# Reading a minibinder's interface with ribonuclease VapC

The target is ribonuclease VapC from Pseudomonadota, and the binder is an 85-residue helical miniprotein. Every structure and binding effect here is computed, not measured.

Target sequence: MPPDVLVDTGPLVALFNRDDPHHTRVSAWLAAQPGPLHTVEPVLAECAFFLPARLRGNLADLAARGVLQVHAPDRAGHARLAQLFHKYRDQDPDWADLALVWLAEQTGIRRIATLDVTDFSVYRIHGRSRFQLELLR

Starting design: MSEIEEVYLEILRLMEESGYDPDTDIDAMESAPPELQAAIRKIFILRAVLAGEIDEERFEGSEEWRSLRRRREEWYRRKYGDGWR

Structure prediction before any mutation:
């Protein structure tokens, strides 16, 4: 199984915020990953919303240096997102959440660093596979 | 100097001895062997951690950080429920 991991907003916010209850554990876990970290642009936008402007450059550096491999859907990818939003409308999903589902479908990566156990336990990859949730305790 | 900062500086020195300069070698990740790639990820993750800790310490008690903390806690509560801590 490849060492690649998808990264959600919560862990990135925790990384930058010392007073976050998950800060130490998430920082250590992310720093120890042997393989590439993957995410989507909406996750960066969400994370930036919780940072002072002077720290947003540090977030951008993670992407610029290839620490975070940032993906974006093409037109077919957006068609898939539309299907996912219809399917999961009762979950009231954030855009970033279903963009990560799309990314899992595109890459085959099922491992995800997230603090959102409830929602990512519900989502399915290709309508059948479950996410492997990291950072559980 | 914090323990995290000491670890960061030691890794940086070892990488510079290997010919990598994180301030100038922007595209080194693509050509690096896997162990150097992991070290590059580690050093920039630690840099991000340190940047946040230094900024929060410098501006502790500021209205900006209090506002951002309230924003984060509201989002966590909405996203994860009351048991997010």
């Amino acid at each position: 199984m490849p060492p690649d991991v998808l990264v959600d907003t919560g862990p990135l916010v925790a990384l930058f915020n010392r007073d976050d209850p998950h800060h130490t554990r998430v920082s250590a876990w992310l720093a120890a990953q042997p393989g590439p970290l993957h995410t989507v642009e909406p996750v960066l936008a969400e994370c930036a919303f919780f940072l002072p402007a002077r720290l947003r450059g540090n977030l951008a550096d993670l992407a610029a240096r290839g620490v975070l491999q940032v993906h974006a859907p093409d037109r077919a990818g957006h068609a898939r997102l539309a299907q996912l939003f219809h399917k999961y409308r009762d979950q009231d999903p954030d855009w970033a959440d279903l963009a990560l589902v799309w990314l899992a479908e595109q890459t085959g990566i099922r491992r995800i660093a997230t603090l959102d156990v409830t929602d990512f336990s519900v989502y399915r990859i290709h309508g059948r596979s479950r996410f492997q949730l990291e950072l559980l305790r | 100097m914090s323990e995290i900062e000491e670890v960061y500086l030691e890794i940086l020195r070892l990488m510079e001895e290997s010919g990598y300069d994180p301030d100038t070698d922007i595209d080194a990740m693509e050509s690096a062997p896997p162990e150097l790639q992991a070290a590059i990820r580690k050093i920039f993750i630690l840099r991000a951690v340190l940047a946040g800790e230094i900024d929060e310490e410098r501006f502790e008690g500021s209205e900006e950080w209090r506002s951002l903390r309230r924003r984060r806690e509201e989002w966590y509560r909405r996203k994860y429920g009351d048991g997010w801590r």

The binder's helix 2 lies across a hydrophobic patch formed by the target's Leu15, Phe16, Leu62 and Val67. Helix 3 passes over the target's Phe50 and Pro52 toward several aspartates. The target's Arg18, Arg54 and Arg65 flank these contacts.

Each variant makes swaps in the template, the best binder so far, and is compared with it. Swaps carry forward only when a variant becomes the template.

## Around the target's arginines

Problem: Are D27N and E56S predicted to favour or disfavour binding?

Solution: They favour it in the model, and this variant becomes the template. Binder Glu56 hydrogen-bonds to the backbone of target Arg18 but sits near the like-charged target Asp19. Serine gives up that bond and still touches Arg18, while Asn27 newly grazes target Arg65. Relief of repulsion may explain the gain, though neither swap is tested alone.

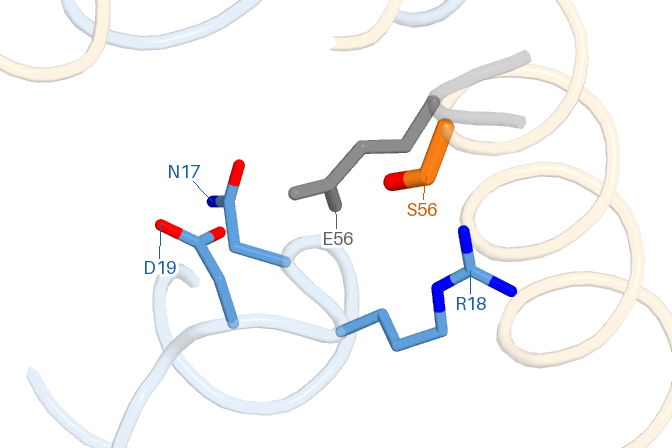
E56S beside target Asn17, Arg18 and Asp19, with the old side chain gray, the new one orange and target residues blue. In every panel, a dashed line is a polar contact in that particular model; the discussion ignores those that don't recur across predictions.

Problem: Would you expect F59Q and L68A to loosen the binder's hold?

Solution: Yes, the predicted hold is far looser. Binder Leu68 nestles against target Phe50, Leu51 and Pro52, whereas alanine only brushes Phe50. Gln59 still lies against target Arg54, as phenylalanine does. Lost hydrophobic contact at 68 is a plausible cause.

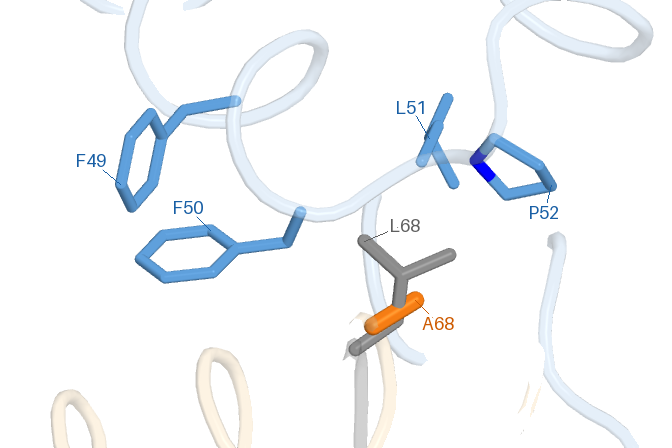
L68A beside target Phe49, Phe50, Leu51 and Pro52.

Problem: Do F44E and E53L weaken or strengthen the modelled grip?

Solution: They strengthen it, and this variant is the new template. Glu44 keeps phenylalanine's contacts with target Arg65 and Val67 and adds a salt bridge to Arg65. Leu53 stays against target Arg18 but gives up glutamate's hydrogen bond to target His23. Binder Tyr20 and Pro22 also gain hydrogen bonds to Arg65, so the benefit may be spread over several changes.

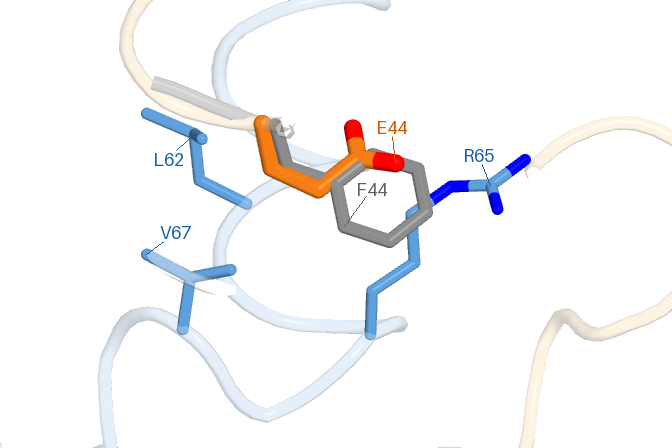
F44E beside target Leu62, Arg65 and Val67.

Problem: Is the variant with R47W and D55S worth synthesizing for tighter binding?

Solution: No, it is predicted to bind far worse. Trp47 removes a positive charge near target Arg65 but finds no lasting contact. Ser55 still touches target Leu55, yet loses aspartate's salt bridge to target Arg54. That lost pairing may matter, as may the binder's hydrogen bonds to Arg65, which also disappear.

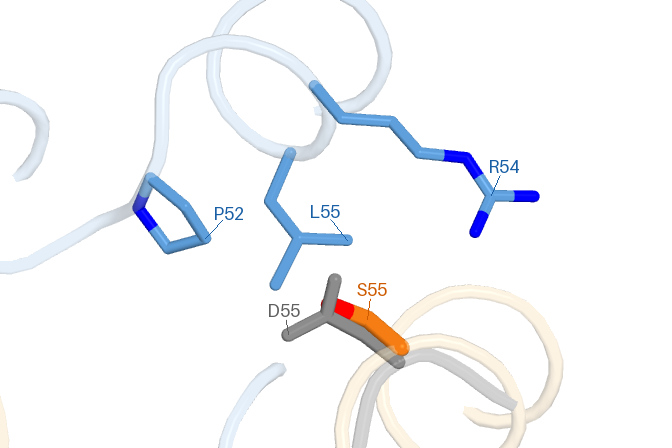
D55S beside target Pro52, Arg54 and Leu55.

## Helix 3 and neighbouring contacts

Problem: With V49N and R71L, would you predict a stronger or weaker binder?

Solution: Weaker, by the calculation. Asn49 trades valine's contact with target Leu15 for a hydrogen bond to target His23. Leu71 keeps target Phe50 but loses arginine's packing and backbone hydrogen bond with target Phe49. Both swaps shed nonpolar contact, which may outweigh the new bond.

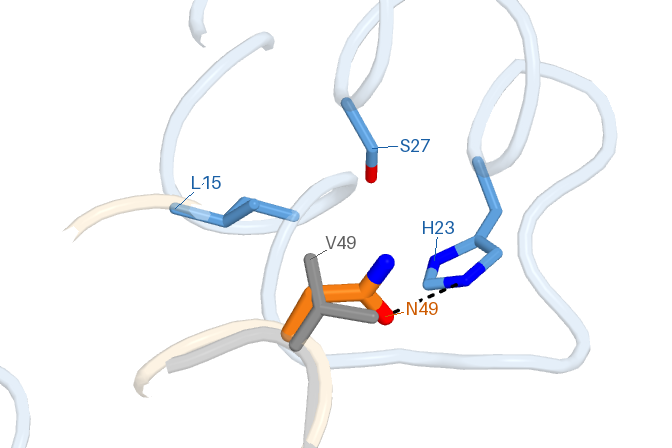
V49N beside target Leu15, His23 and Ser27.

Problem: Do E64Q and R85N improve complementarity with the target?

Solution: No, predicted binding is about the same. Gln64 replaces glutamate's salt bridge to target Arg54 with a hydrogen bond, and Asn85 lets go of target Pro21. A neutral polar partner seems adequate at 64, and the terminal arginine appears dispensable.

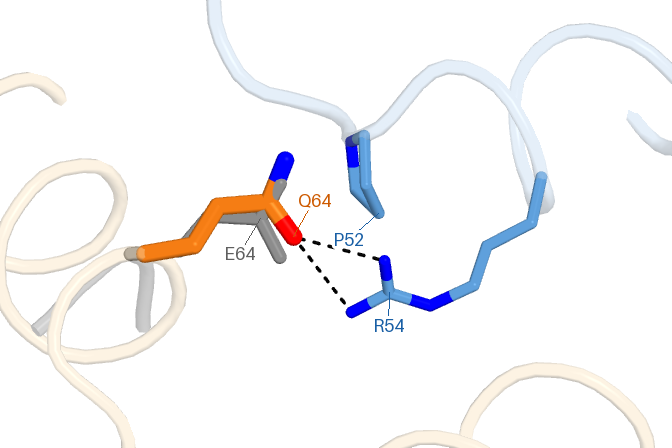
E64Q beside target Pro52 and Arg54.

Problem: Do I26V and Y80R favour or disfavour binding in the model?

Solution: They do neither to any clear degree. The shorter Val26 only skims target Arg65, where isoleucine rests firmly. Arg80 leaves tyrosine's place on target Leu115 and Asp116 for target Thr118. These outlying contacts appear adaptable.

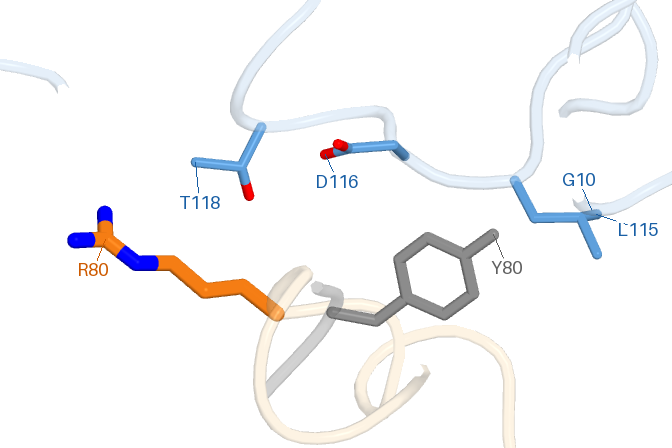
Y80R beside target Gly10, Leu115, Asp116 and Thr118.

Problem: Should R71K and W84Y be expected to loosen the hold?

Solution: No, the predicted hold hardly changes. Lys71 lacks arginine's hydrogen bond to the backbone of target Phe49 but still lies across Phe49 and Phe50, suggesting that a long side chain can suffice without that bond. Tyr84 keeps tryptophan's contact with target Pro21 and touches target His22, though the backbone hydrogen bond there goes.

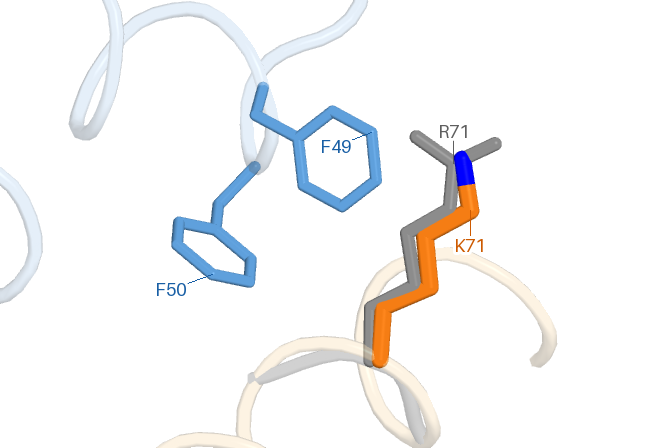
R71K beside target Phe49 and Phe50.

Problem: Would F59V and R72I weaken or strengthen the computed grip?

Solution: They weaken it. Binder Arg72 touches target Val13, hydrogen-bonds to target Asn17 and forms salt bridges with target Asp19 and Asp20. Isoleucine, short and uncharged, keeps none of this. Val59 also loses phenylalanine's contact with target Arg54, so either swap could be responsible.

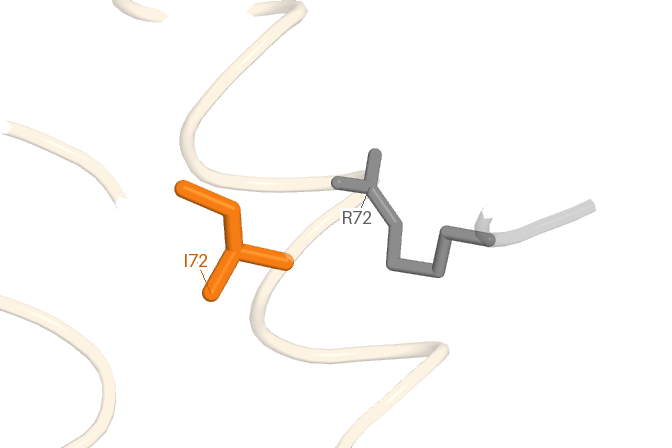
R72I, with the old binder laid onto the new pose and no target residue near enough to draw.

## Along helix 2 and across the interface

Problem: If tighter binding is the goal, is the variant with A48Q and E64M worth making?

Solution: No, its predicted binding is much worse. Binder Ala48 fits against target Leu15, Phe16 and Leu62. Glutamine keeps these contacts and adds a hydrogen bond to target Asn58, but neighbouring binder Ile45 and Val49 lose contacts, which suggests crowding. Met64 also gives up the salt bridge to target Arg54 and, unlike glutamine, offers no hydrogen bond in its place.

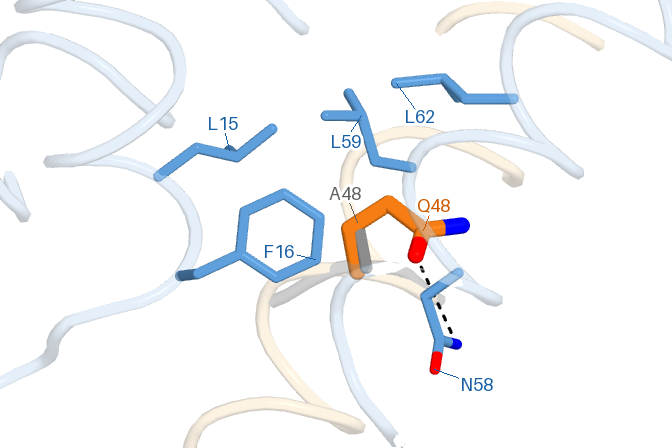
A48Q beside target Leu15, Phe16, Asn58, Leu59 and Leu62.

Problem: Would A38E and E44D give a stronger or weaker binder?

Solution: Neither; the prediction is comparable to the template's. Glu38 sits more fully on target Pro34 than alanine does. The shorter Asp44 keeps target Val67 but no longer reaches target Arg65. That salt bridge therefore looks optional, unless Glu38 compensates for it.

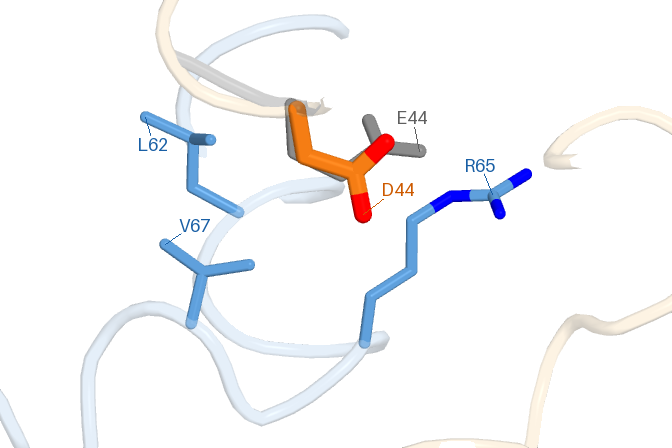
E44D beside target Leu62, Arg65 and Val67.

Problem: Do R41Q and A51L improve the fit to the target?

Solution: No, predicted binding worsens. Binder Arg41 hydrogen-bonds to the backbone of target Pro34 and Gly35 and lies against target Val67. Glutamine bonds to the target's Leu30 and Gly35 backbone instead and loses Val67. Leu51 touches target Asn58 as alanine does, but binder Ala48 loses target Leu62. Shorter reach at 41 or extra bulk at 51 could be the cause.

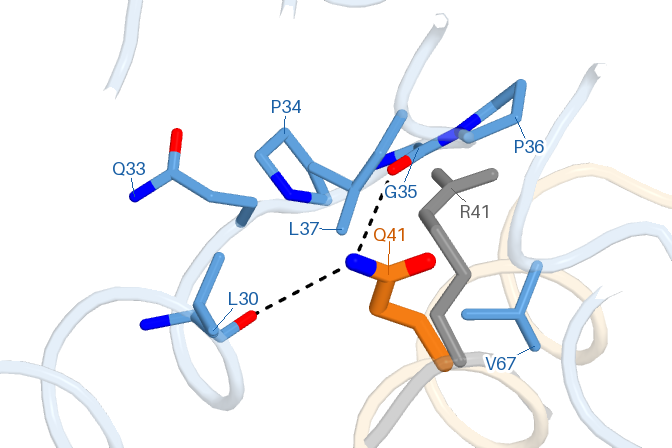
R41Q beside target Leu30, Pro34, Gly35 and Val67.

Problem: Are D55T and Y76F expected to favour or disfavour binding?

Solution: They strongly disfavour it in the model. Thr55 still touches target Arg54 and Leu55 but cannot form aspartate's salt bridge. Phe76, lacking tyrosine's hydroxyl, loses the hydrogen bond to target Asp20 and shifts to target Gly10 and Val13. The shared result with the D55S variant points toward the charge at 55, though neither isolates it.

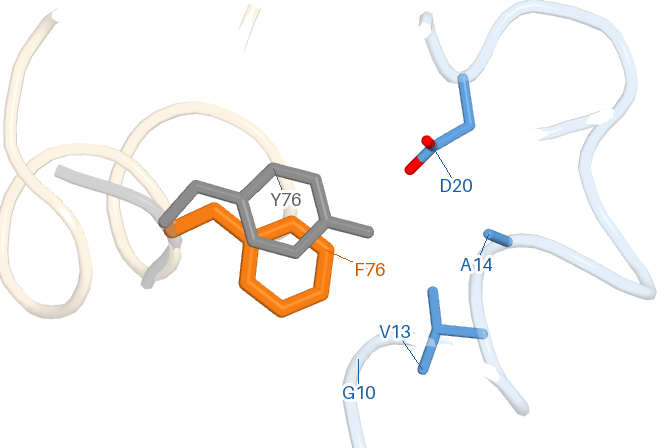
Y76F beside target Gly10, Val13, Ala14 and Asp20.

Problem: Would you expect a looser hold from A48I and W65D?

Solution: Yes, the computed hold loosens greatly. Ile48 leaves alanine's seat on target Leu15 and Phe16 and lies against target Asn58, Asp61 and Leu62, again suggesting too little room. Binder Trp65 touches target Asp19, while its replacement makes no stable contact and may be repelled by that acid.

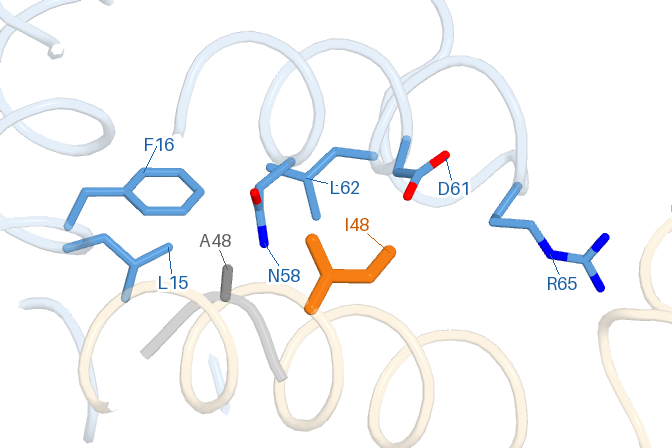
A48I beside target Leu15, Phe16, Asn58, Asp61 and Leu62.

Problem: Do K42V and Y80R weaken or strengthen the predicted grip?

Solution: They weaken it sharply in the model. Val42 scarcely reaches target Ala31, on which lysine rests, and binder Ile45 loses target Leu15. Arg80 leaves target Leu115 and Asp116 and just grazes Thr118. Y80R is tolerated alongside I26V, so suspicion falls on K42V or the combination, though the contacts hardly explain so large a drop.

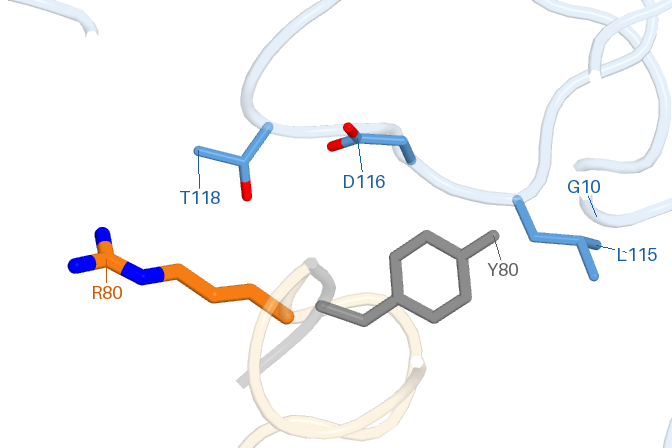
Y80R beside target Gly10, Leu115, Asp116 and Thr118.

## The loop and helix 3

Problem: Does the variant with M29L and Y76S merit synthesis as a tighter binder?

Solution: Probably not; predicted binding looks unchanged. Leu29 matches methionine's contacts with target Gly66 and Val67. Ser76 loses tyrosine's hydrogen bond and packing with target Asp20. That bond seems dispensable, which adds weight to D55T as the cause of the earlier loss with Y76F.

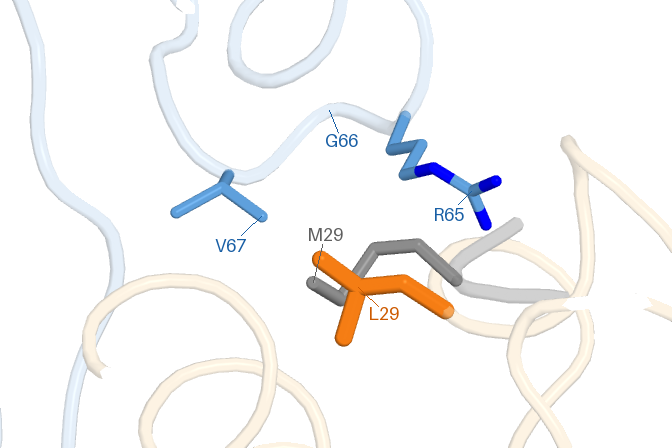
M29L beside target Arg65, Gly66 and Val67.

Problem: Would you call the binder with L68H and R71I stronger or weaker?

Solution: Much weaker, as modelled. His68 keeps target Pro52 but loses leucine's contacts with target Phe50 and Leu51. Ile71 still covers target Phe49 and Phe50, lacking the backbone hydrogen bond that the lysine variant also does without. Position 68 is thus the likelier cause, in line with the L68A variant.

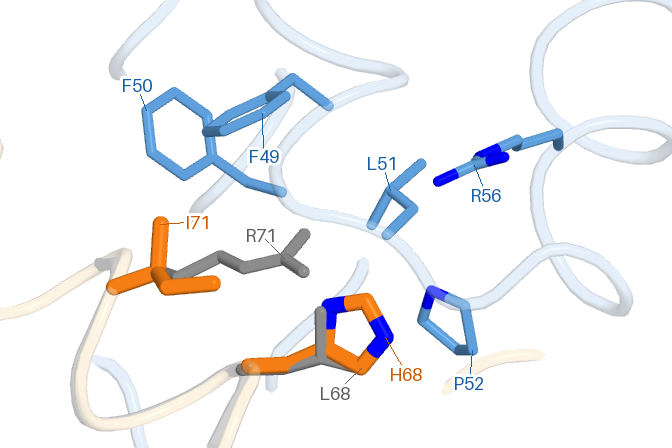
L68H and R71I beside target Phe49, Phe50, Leu51, Pro52 and Arg56.

Problem: Is complementarity improved by R78E and Y80F?

Solution: No, computed binding stays about level. Glu78 gives up arginine's salt bridge to target Asp94, while Phe80 rests on target Leu115 and Asp116 just as tyrosine does. Neither that bridge nor the hydroxyl appears necessary.

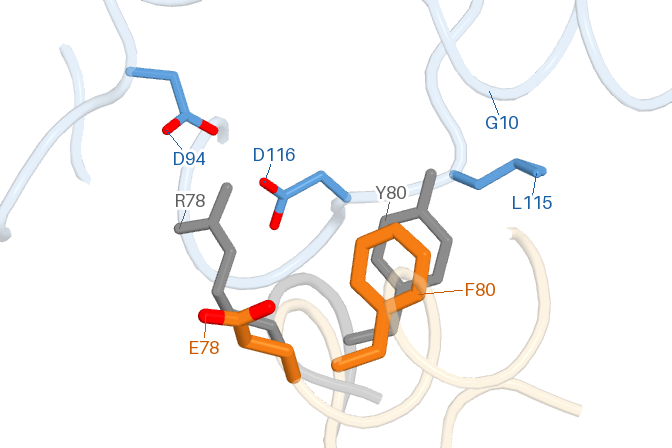
Y80F and R78E beside target Gly10, Asp94, Leu115 and Asp116.

## What the target wants

The best design carries D27N, E56S, F44E and E53L. It is predicted to bind far better than the starting design, with a confidently modelled interface.

Final design: MSEIEEVYLEILRLMEESGYDPDTDINAMESAPPELQAAIRKIEILRAVLAGLIDSERFEGSEEWRSLRRRREEWYRRKYGDGWR

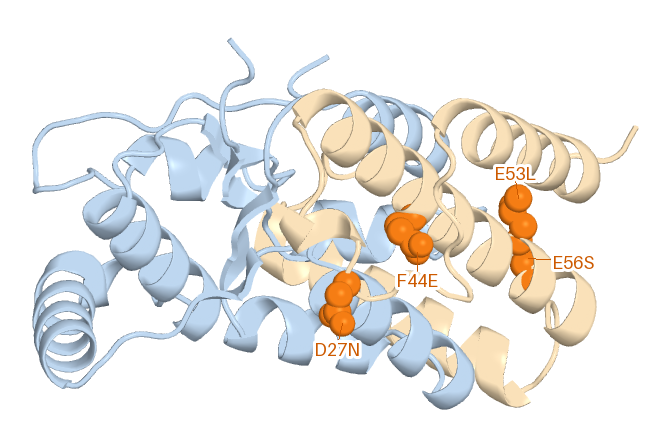
The whole final complex, with the target pale blue, the binder pale orange and side chains that differ from the start as orange spheres.

Because swaps come in pairs, lessons about single positions are inferences. The predictions favour a close nonpolar fit on helix 2, with a small alanine at binder position 48 and Ile45 and Val49 beside it, all against the patch around target Leu15. On helix 3 they favour leucine at 68, against target Phe50, Leu51 and Pro52.

Around these contacts, they favour binder Asp55 paired with target Arg54, glutamate or glutamine at 64, and Arg72 facing target Asp19 and Asp20. Long side chains appear to suit binder positions 41, 42 and 71. The improved designs bring Asn27 and a neutral Ser56 near target Arg65 and Asp19 respectively, then Glu44 beside Arg65 and Leu53 on target Arg18. Binder positions 26, 29, 78, 84 and 85 accept the swaps tried.

The predictions argue against bulk at 48, a small or polar residue at 68, loss of the charge at 55 or 72, and new acids near target Asp19.